Designing a minibinder against a barstar domain protein

The target is a barstar (barnase inhibitor) domain-containing protein from Facklamia hominis.

Target sequence: MNYILDAVYCQDLKETYDYWIDLFDLPDYTGHNLDALWDAMTDRSYSRIEVNHARLFYEQLAERGLAFLDLLGDLDRDGYHQVIIKW

Starting binder sequence: MREELSEIAERMKKLKERVKEVRKKISASNEYAEALEENEKTLEEQVEKIKEVLASGEASEEEMIQLYRLSETIVRVFSYSLEHVIRELSQ

This is the structural model for those sequences.
């Protein structure tokens, strides 16, 4: 399954979690925190995730945006998903 | 913090050269070609930004820490993406 994660929609923390939950059809009860996101993403079937405008994670969320980028990188490193970064 | 910035800039230069080498091995129609081209450009621009900051001497310690954290994250996520591409080329 191929997903496009466009950081244009990640303008604040609430919007980022809402967008991520909607994009990947995560349960509505998914916590708005990185641990919950990690658990949900590692429980999913392997997929291809293209991250468009990835620099906007930092530009819109500052250091907290870097944590989302780290999570995406870790998902690829550990073989849970294929993640391609378009900056 | 200046030593750390010099170190991460060197890591970025090395990663840029690795990206360039992998790009030589794939066609323009390869699914990774556009992303690697953008990553190479980003690495080059970020190295130049670090050089400018170090040369000017005008950045605060906090500004240098922020620049380092951004650069380190870039190195990490671009490296993971590149290693994935390399693994696919060897299959």
């Amino acid at each position: 399954m191929n997903y496009i994660l466009d950081a244009v929609y990640c303008q604040d923390l609430k919007e980022t979690y809402d967008y991520w939950i909607d994009l990947f059809d995560l349960p509505d009860y998914t916590g708005h925190n990185l641990d919950a996101l990690w658990d949900a993403m590692t429980d999913r079937s392997y997929s291809r995730i293209e991250v468009n405008h990835a620099r906007l994670f930092y530009e819109q969320l500052a250091e907290r945006g870097l944590a989302f980028l780290d999570l995406l990188g870790d998902l690829d490193r550990d073989g849970y998903h294929q993640v391609i970064i378009k900056w | 913090m200046r030593e750390e910035l010099s170190e991460i800039a060197e890591r970025m230069k090395k990663l840029k050269e690795r990206v360039k080498e992998v790009r030589k091995k794939i066609s323009a129609s390869n699914e990774y070609a556009e992303a690697l081209e953008e990553n190479e450009k980003t690495l080059e621009e970020q190295v130049e930004k670090i050089k400018e900051v170090l040369a000017s001497g005008e950045a605060s310690e906090e500004e240098m820490i922020q620049l380092y954290r951004l650069s380190e994250t870039i190195v990490r996520v671009f490296s993971y993406s590149l290693e994935h591409v390399i693994r696919e080329l060897s299959q």

Every structure and outcome here is a computed prediction, and none has been tested in the laboratory.

Mutant 1. Q: If Arg69→Ala and Ile74→Leu were the only differences from the starting binder, would predicted binding remain the same? A: No, it would increase. In the binder's third helix, Ala69 gives up arginine's salt bridge to the target's Glu63 and only grazes its Leu66. Leu74 lies against the target's Trp87, as isoleucine did. Binder residues His84 and Glu88 also lose contact with the target's Gln82. The contacts do not explain the gain, and neither mutation can be credited alone. Both are kept, and this mutant becomes the reference for comparison.

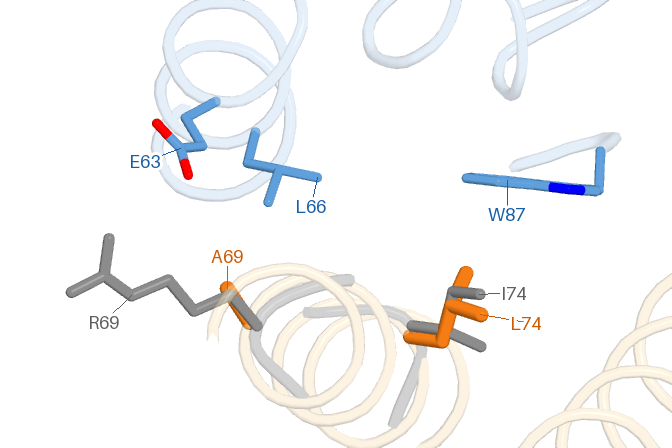
Arg69→Ala and Ile74→Leu near the target's Glu63, Leu66 and Trp87, with old side chains gray, new ones orange and target residues blue. Each close-up shows one of several predicted models, with close polar atoms joined by dashes; a bond that most other predictions lack is treated as absent in the text.

Mutant 2. Q: Hypothetically, would Glu38→Gln make this binder worse or better at binding the target? A: Neither, according to the prediction. Glu38, in the second helix, hydrogen-bonds to the backbone of the target's Trp87. Glutamine preserves that bond and also rests against the target's Lys86. The negative charge therefore seems dispensable. The reference keeps Glu38.

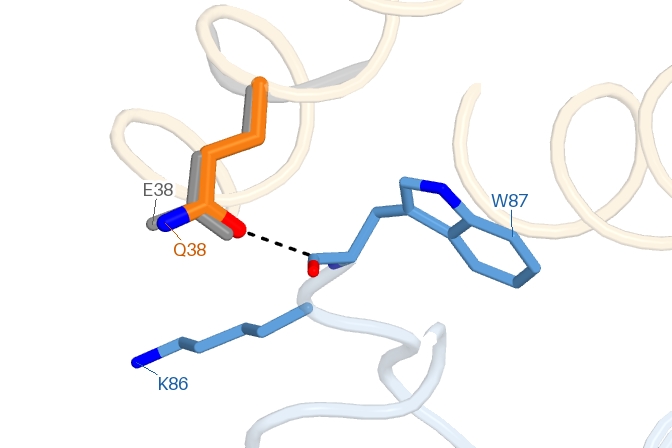
Glu38→Gln beside the target's Lys86 and Trp87.

Mutant 3. Q: How would you characterise the impact of Ser6→Arg on the bound state? A: Its modelled stability is essentially unaltered. Position 6 lies in the first helix, where neither side chain makes lasting contact with the target. A new contact between the binder's Gln66 and the target's Glu63 brings no evident benefit. Ser6 stays.

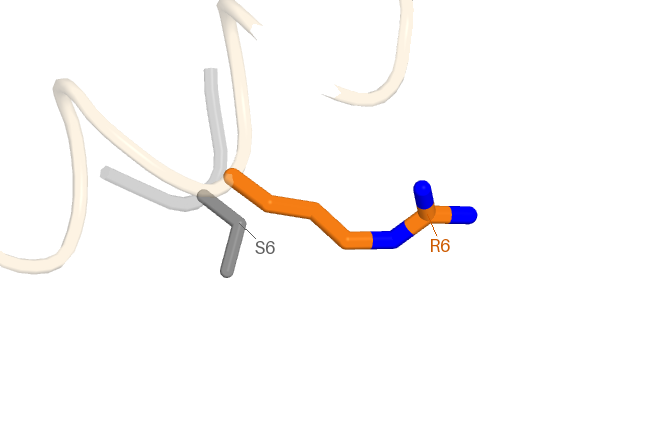
Ser6→Arg, with no target residue near enough to be drawn.

Mutant 4. Q: What is the binding outcome of Glu38→Pro together with Ala69→Pro? A: Predicted binding is greatly impaired. Pro38 loses the hydrogen bond to the target's Trp87 backbone, and Pro69 only brushes the target's Glu63 and Leu66. The binder's His84 regains contact with the target's Gln82. Both mutations fall within helices, and proline lacks the backbone NH that helical hydrogen bonding needs. Distorted helices are a likely cause, though we cannot divide the blame. Neither mutation is kept.

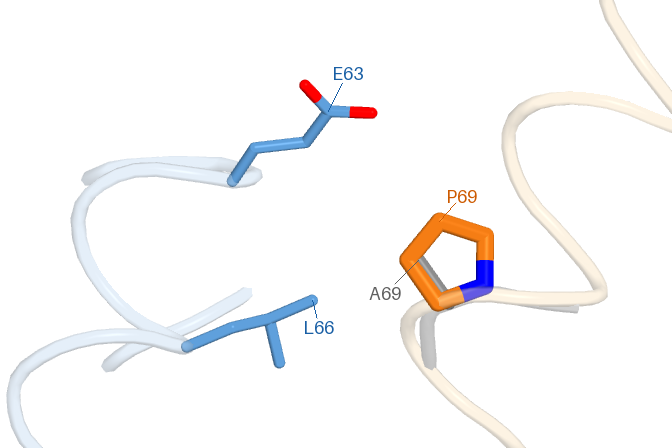
Ala69→Pro beside the target's Glu63 and Leu66.

Mutant 5. Q: If Glu38→Arg and Leu70→Glu alone set a mutant apart from the reference, would predicted binding remain the same? A: No, it would fall sharply. Arg38 loses the backbone hydrogen bond and makes only a glancing contact with the target's Lys86, a like charge. In the third helix, Leu70 lay against the target's Tyr58 and Trp87, whereas glutamate holds only Tyr58. The binder's Gln66 now reaches Tyr58 too, but its Glu34 no longer packs against the target's Lys86, and its His84 lets go of the target's Asp76. A carboxylate in an aromatic patch is plausibly costly, although either mutation could contribute. Both are dropped.

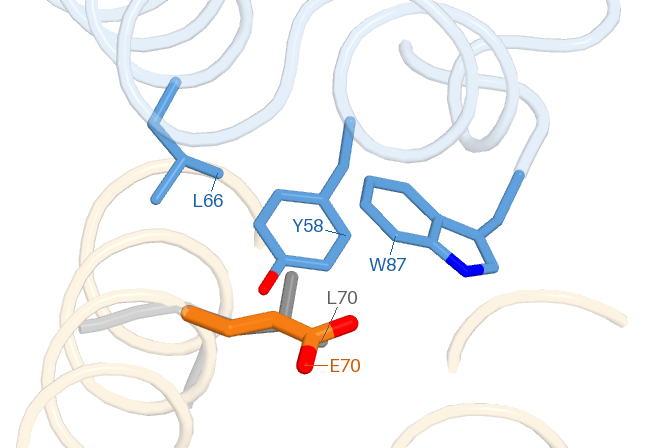
Leu70→Glu among the target's Tyr58, Leu66 and Trp87.

Mutant 6. Q: Would Leu74→Phe be expected to make this binder worse or better at binding? A: Much worse, in the model. Phenylalanine still meets the target's Trp87, but the binder's Leu70 no longer does. The binder's His84 also loses its packing against the target's Asp76, while its Tyr80 gains a hydrogen bond to the target's Arg77. The larger ring probably crowds a space that accommodates leucine or isoleucine. Leu74 stays.

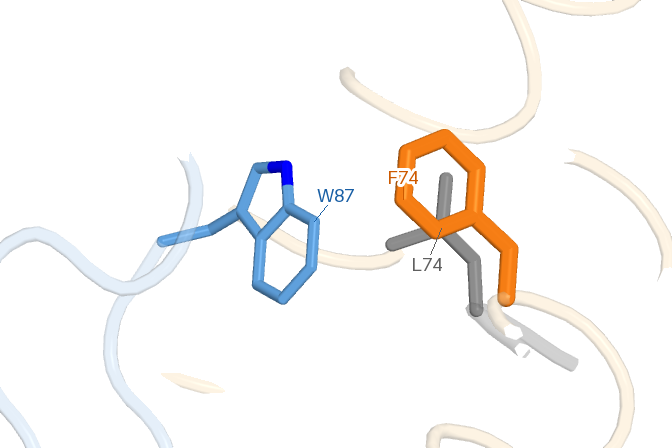
Leu74→Phe next to the target's Trp87.

Mutant 7. Q: What impact does Leu70→Ile have on the bound state? A: It is predicted to be strongly destabilised. Isoleucine touches the target's Tyr58 and Trp87, just as leucine does. Elsewhere, the binder's Phe78 loses Trp87 and its Tyr32 packs against the target's Gln82. These shifts do not readily explain so large a loss. Isoleucine branches closer to the backbone, so shape may matter here as well as hydrophobicity. The reference keeps Leu70.

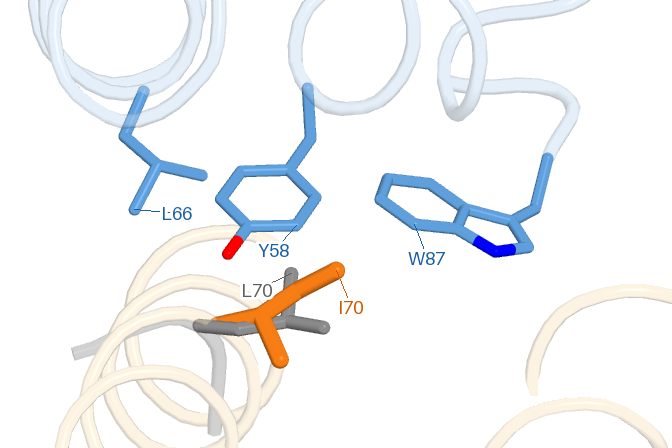
Leu70→Ile with the target's Tyr58, Leu66 and Trp87.

Mutant 8. Q: How would you describe the binding outcome of Phe78→Ala? A: Predicted binding is about unchanged. Removing this third-helix ring ends its contact with the target's Trp87, and the binder settles into a shifted position. Its Tyr32 trades a hydrogen bond to the target's Gln82 for bonds to Asp76 and the Val83 backbone, and nestles against Val83. Binder residues Glu34 and Thr73 lose their packing with the target's Lys86 and Leu69, respectively. The rearrangement may compensate for the missing ring. Phe78 is retained.

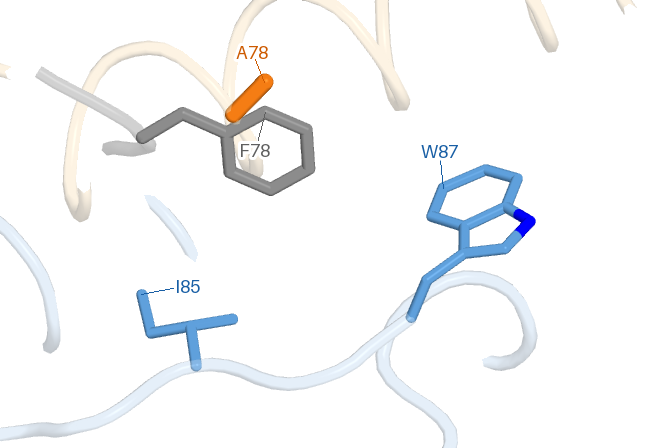
Phe78→Ala near the target's Ile85 and Trp87.

Mutant 9. Q: If Thr42→Phe and Leu70→Met were the only differences from the reference, would computed binding stay the same? A: No, it would drop steeply. In the second helix, Phe42 keeps threonine's contact with the target's Trp87 and adds one with its Arg55. Met70 holds the target's Tyr58 but loses Trp87, while the binder's Tyr80 gains a hydrogen bond to the target's Arg77. Extra bulk at 42, a poorer fit at 70 or both could be responsible. Neither mutation is carried forward.

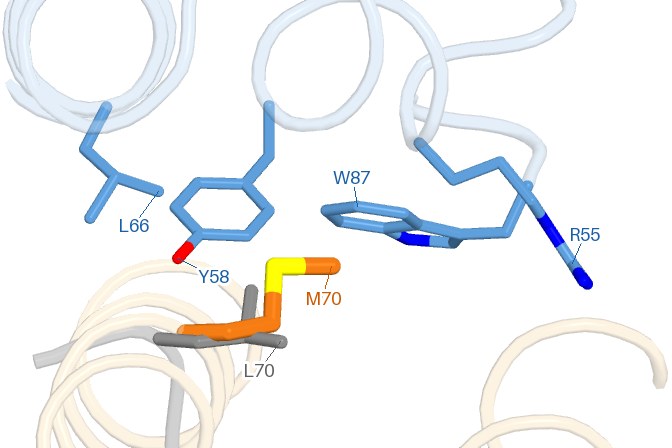
Leu70→Met with the target's Arg55, Tyr58, Leu66 and Trp87.

Mutant 10. Q: Hypothetically, would His84→Arg make the binder worse or better at binding the target? A: Better, by prediction. Late in the third helix, His84 touches and hydrogen-bonds to the target's Asp76. Arginine forms a salt bridge with that aspartate and also lies against the target's Gln82. Histidine is mostly uncharged at neutral pH, so a longer, reliably positive side chain probably suits this acidic partner better. This mutant becomes the reference.

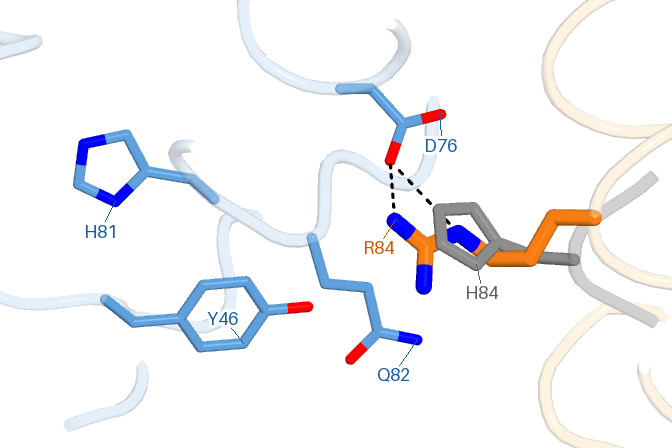
His84→Arg among the target's Tyr46, Asp76, His81 and Gln82.

Mutant 11. Q: How does Glu37→Ala affect the bound state? A: Its predicted stability is much the same. Although position 37 is in the second helix, next to the interacting Glu38, neither glutamate nor alanine engages the target consistently. There seems to be little to gain or lose, and Glu37 stays.

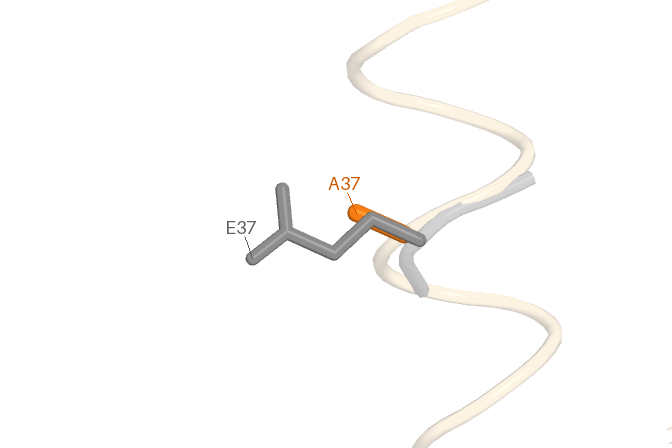
Glu37→Ala, with no target residue within drawing range.

Mutant 12. Q: What binding outcome would you expect from Asn39→His? A: Improved binding is predicted. From the second helix, Asn39 scarcely reaches the target's Ile85. Histidine hydrogen-bonds to that residue's backbone, in one of the target's strands. Its slightly greater reach probably brings a polar group within bonding distance. His39 joins the reference.

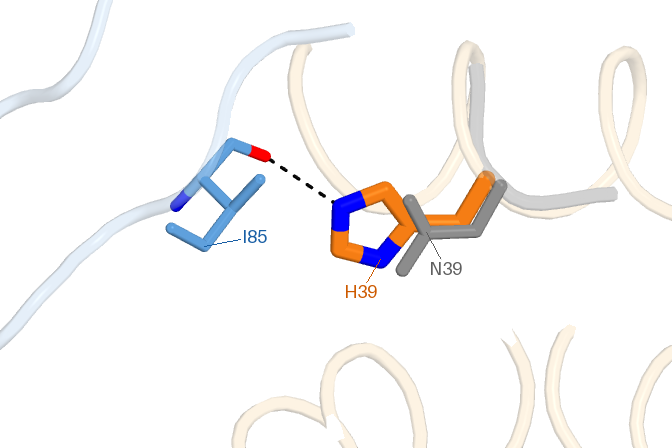
Asn39→His beside the target's Ile85.

Mutant 13. Q: If Ala69→Phe were the only difference from the reference, would predicted binding remain the same? A: Yes, roughly. Alanine's faint contact with the target's Leu66 gives way to a ring resting against the target's Glu63. An acidic side chain offers phenylalanine little hydrophobic surface, which may be why the added bulk earns nothing. Ala69 is kept.

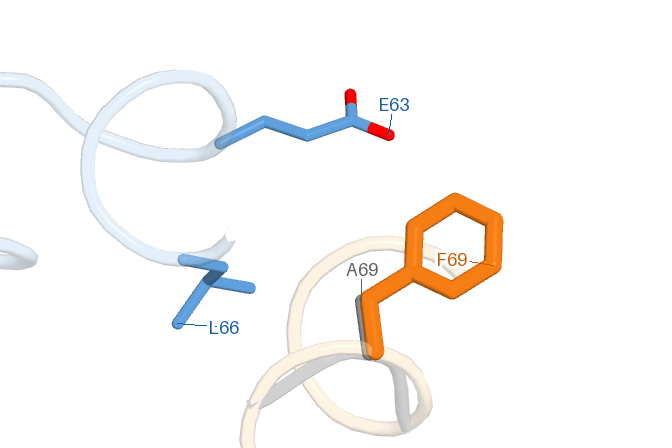
Ala69→Phe near the target's Glu63 and Leu66.

Mutant 14. Q: Would Glu38→Leu make this binder worse or better at binding? A: Neither, in the model. In the current reference, Glu38 lies along the target's Lys86 and hydrogen-bonds to its Trp87 backbone. Leucine cannot form that bond but packs against both residues, while the binder's Thr73 loses the target's Leu69. Nonpolar contact may make up for the bond, whose loss alone now seems unlikely to explain mutants 4 and 5. Glu38 stays.

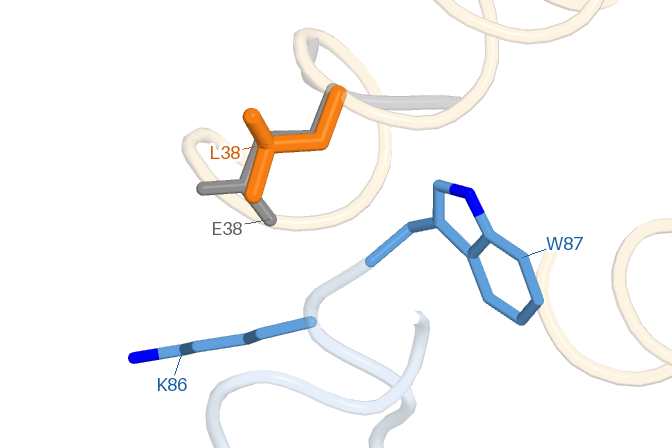
Glu38→Leu beside the target's Lys86 and Trp87.

Mutant 15. Q: How would you characterise the effect of His39→Tyr on the bound state? A: Its computed stability is about unaltered. Tyrosine also hydrogen-bonds to the backbone of the target's Ile85, and adds packing against that residue. The bond shared by histidine and tyrosine, and missing with asparagine, appears to be what counts. The reference keeps His39.

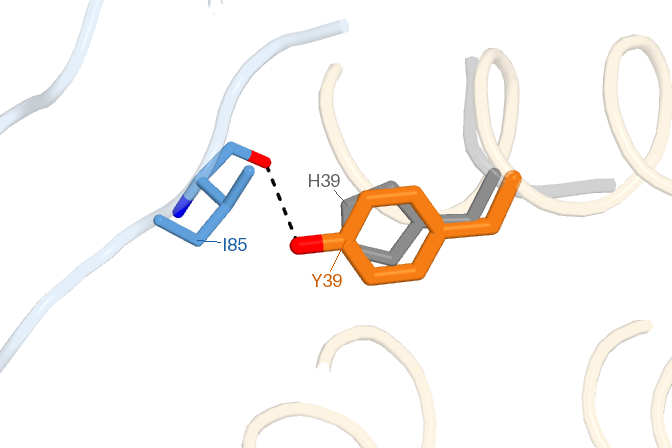
His39→Tyr next to the target's Ile85.

Mutant 16. Q: What is the binding outcome of Glu62→Lys? A: Predicted binding is essentially unchanged. Glu62, early in the third helix, sits close to the like-charged Glu63 of the target. Lysine removes that pairing but forms no lasting contact of its own. The repulsion was probably weak, perhaps screened by water. Glu62 stays.

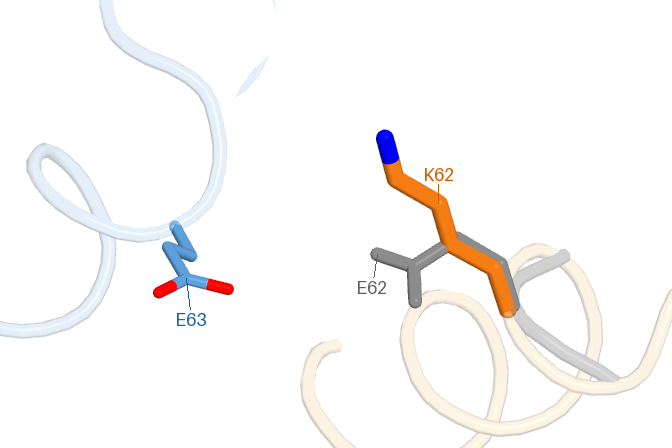
Glu62→Lys near the target's Glu63.

The best design overall is mutant 12, which carries Asn39→His, Arg69→Ala, Ile74→Leu and His84→Arg. It is predicted to bind far better than the starting binder, and its interface is modelled with confidence.

Final binder sequence: MREELSEIAERMKKLKERVKEVRKKISASNEYAEALEEHEKTLEEQVEKIKEVLASGEASEEEMIQLYALSETLVRVFSYSLERVIRELSQ

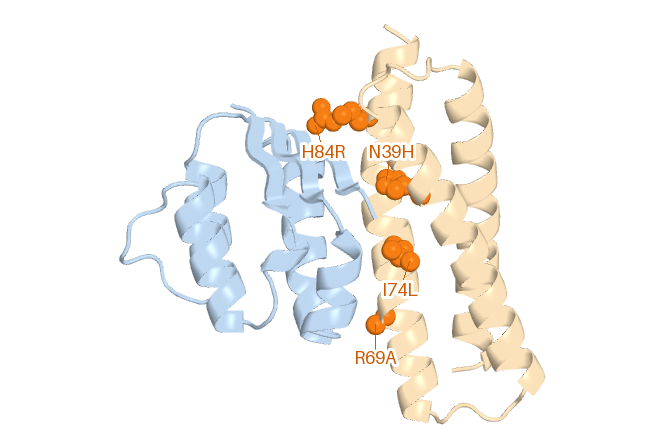
The final complex, with the target pale blue, the binder pale orange and side chains that differ from the start shown as orange spheres.

What does this target want from a binder? The predictions favor closely fitted aliphatic side chains around its Trp87 and Tyr58, with leucine at binder positions 70 and 74. Thr42 and Phe78 also meet Trp87, though the ring at 78 is replaceable. Among the polar contacts, they favor a side chain at 39 that can hydrogen-bond to the target's Ile85 backbone, such as histidine or tyrosine, and arginine at 84 to pair with the target's Asp76. Position 38 accepts glutamate, glutamine or leucine, and alanine suffices at 69. The mutations at 6, 37 and 62 make little difference.

The rest of the modelled interface was never mutated, so its preferences are unknown. Binder residues Glu31, Glu34 and Arg76 form salt bridges with the target's Arg48, Lys86 and Asp70, respectively. The binder's Tyr32 meets the target's Gln82 and Ile84, its Thr73 meets Leu66 and Leu69, its Val77 meets Ile85, and its Tyr80 meets Gly73 and Arg77.

The predictions argue most directly against isoleucine at 70 and phenylalanine at 74. On the weaker evidence of paired mutations, they also disfavor helical prolines at 38 and 69, arginine at 38 with glutamate at 70, and phenylalanine at 42 with methionine at 70. Every mutant that replaces Leu70 has far weaker predicted binding, making it the residue to preserve first.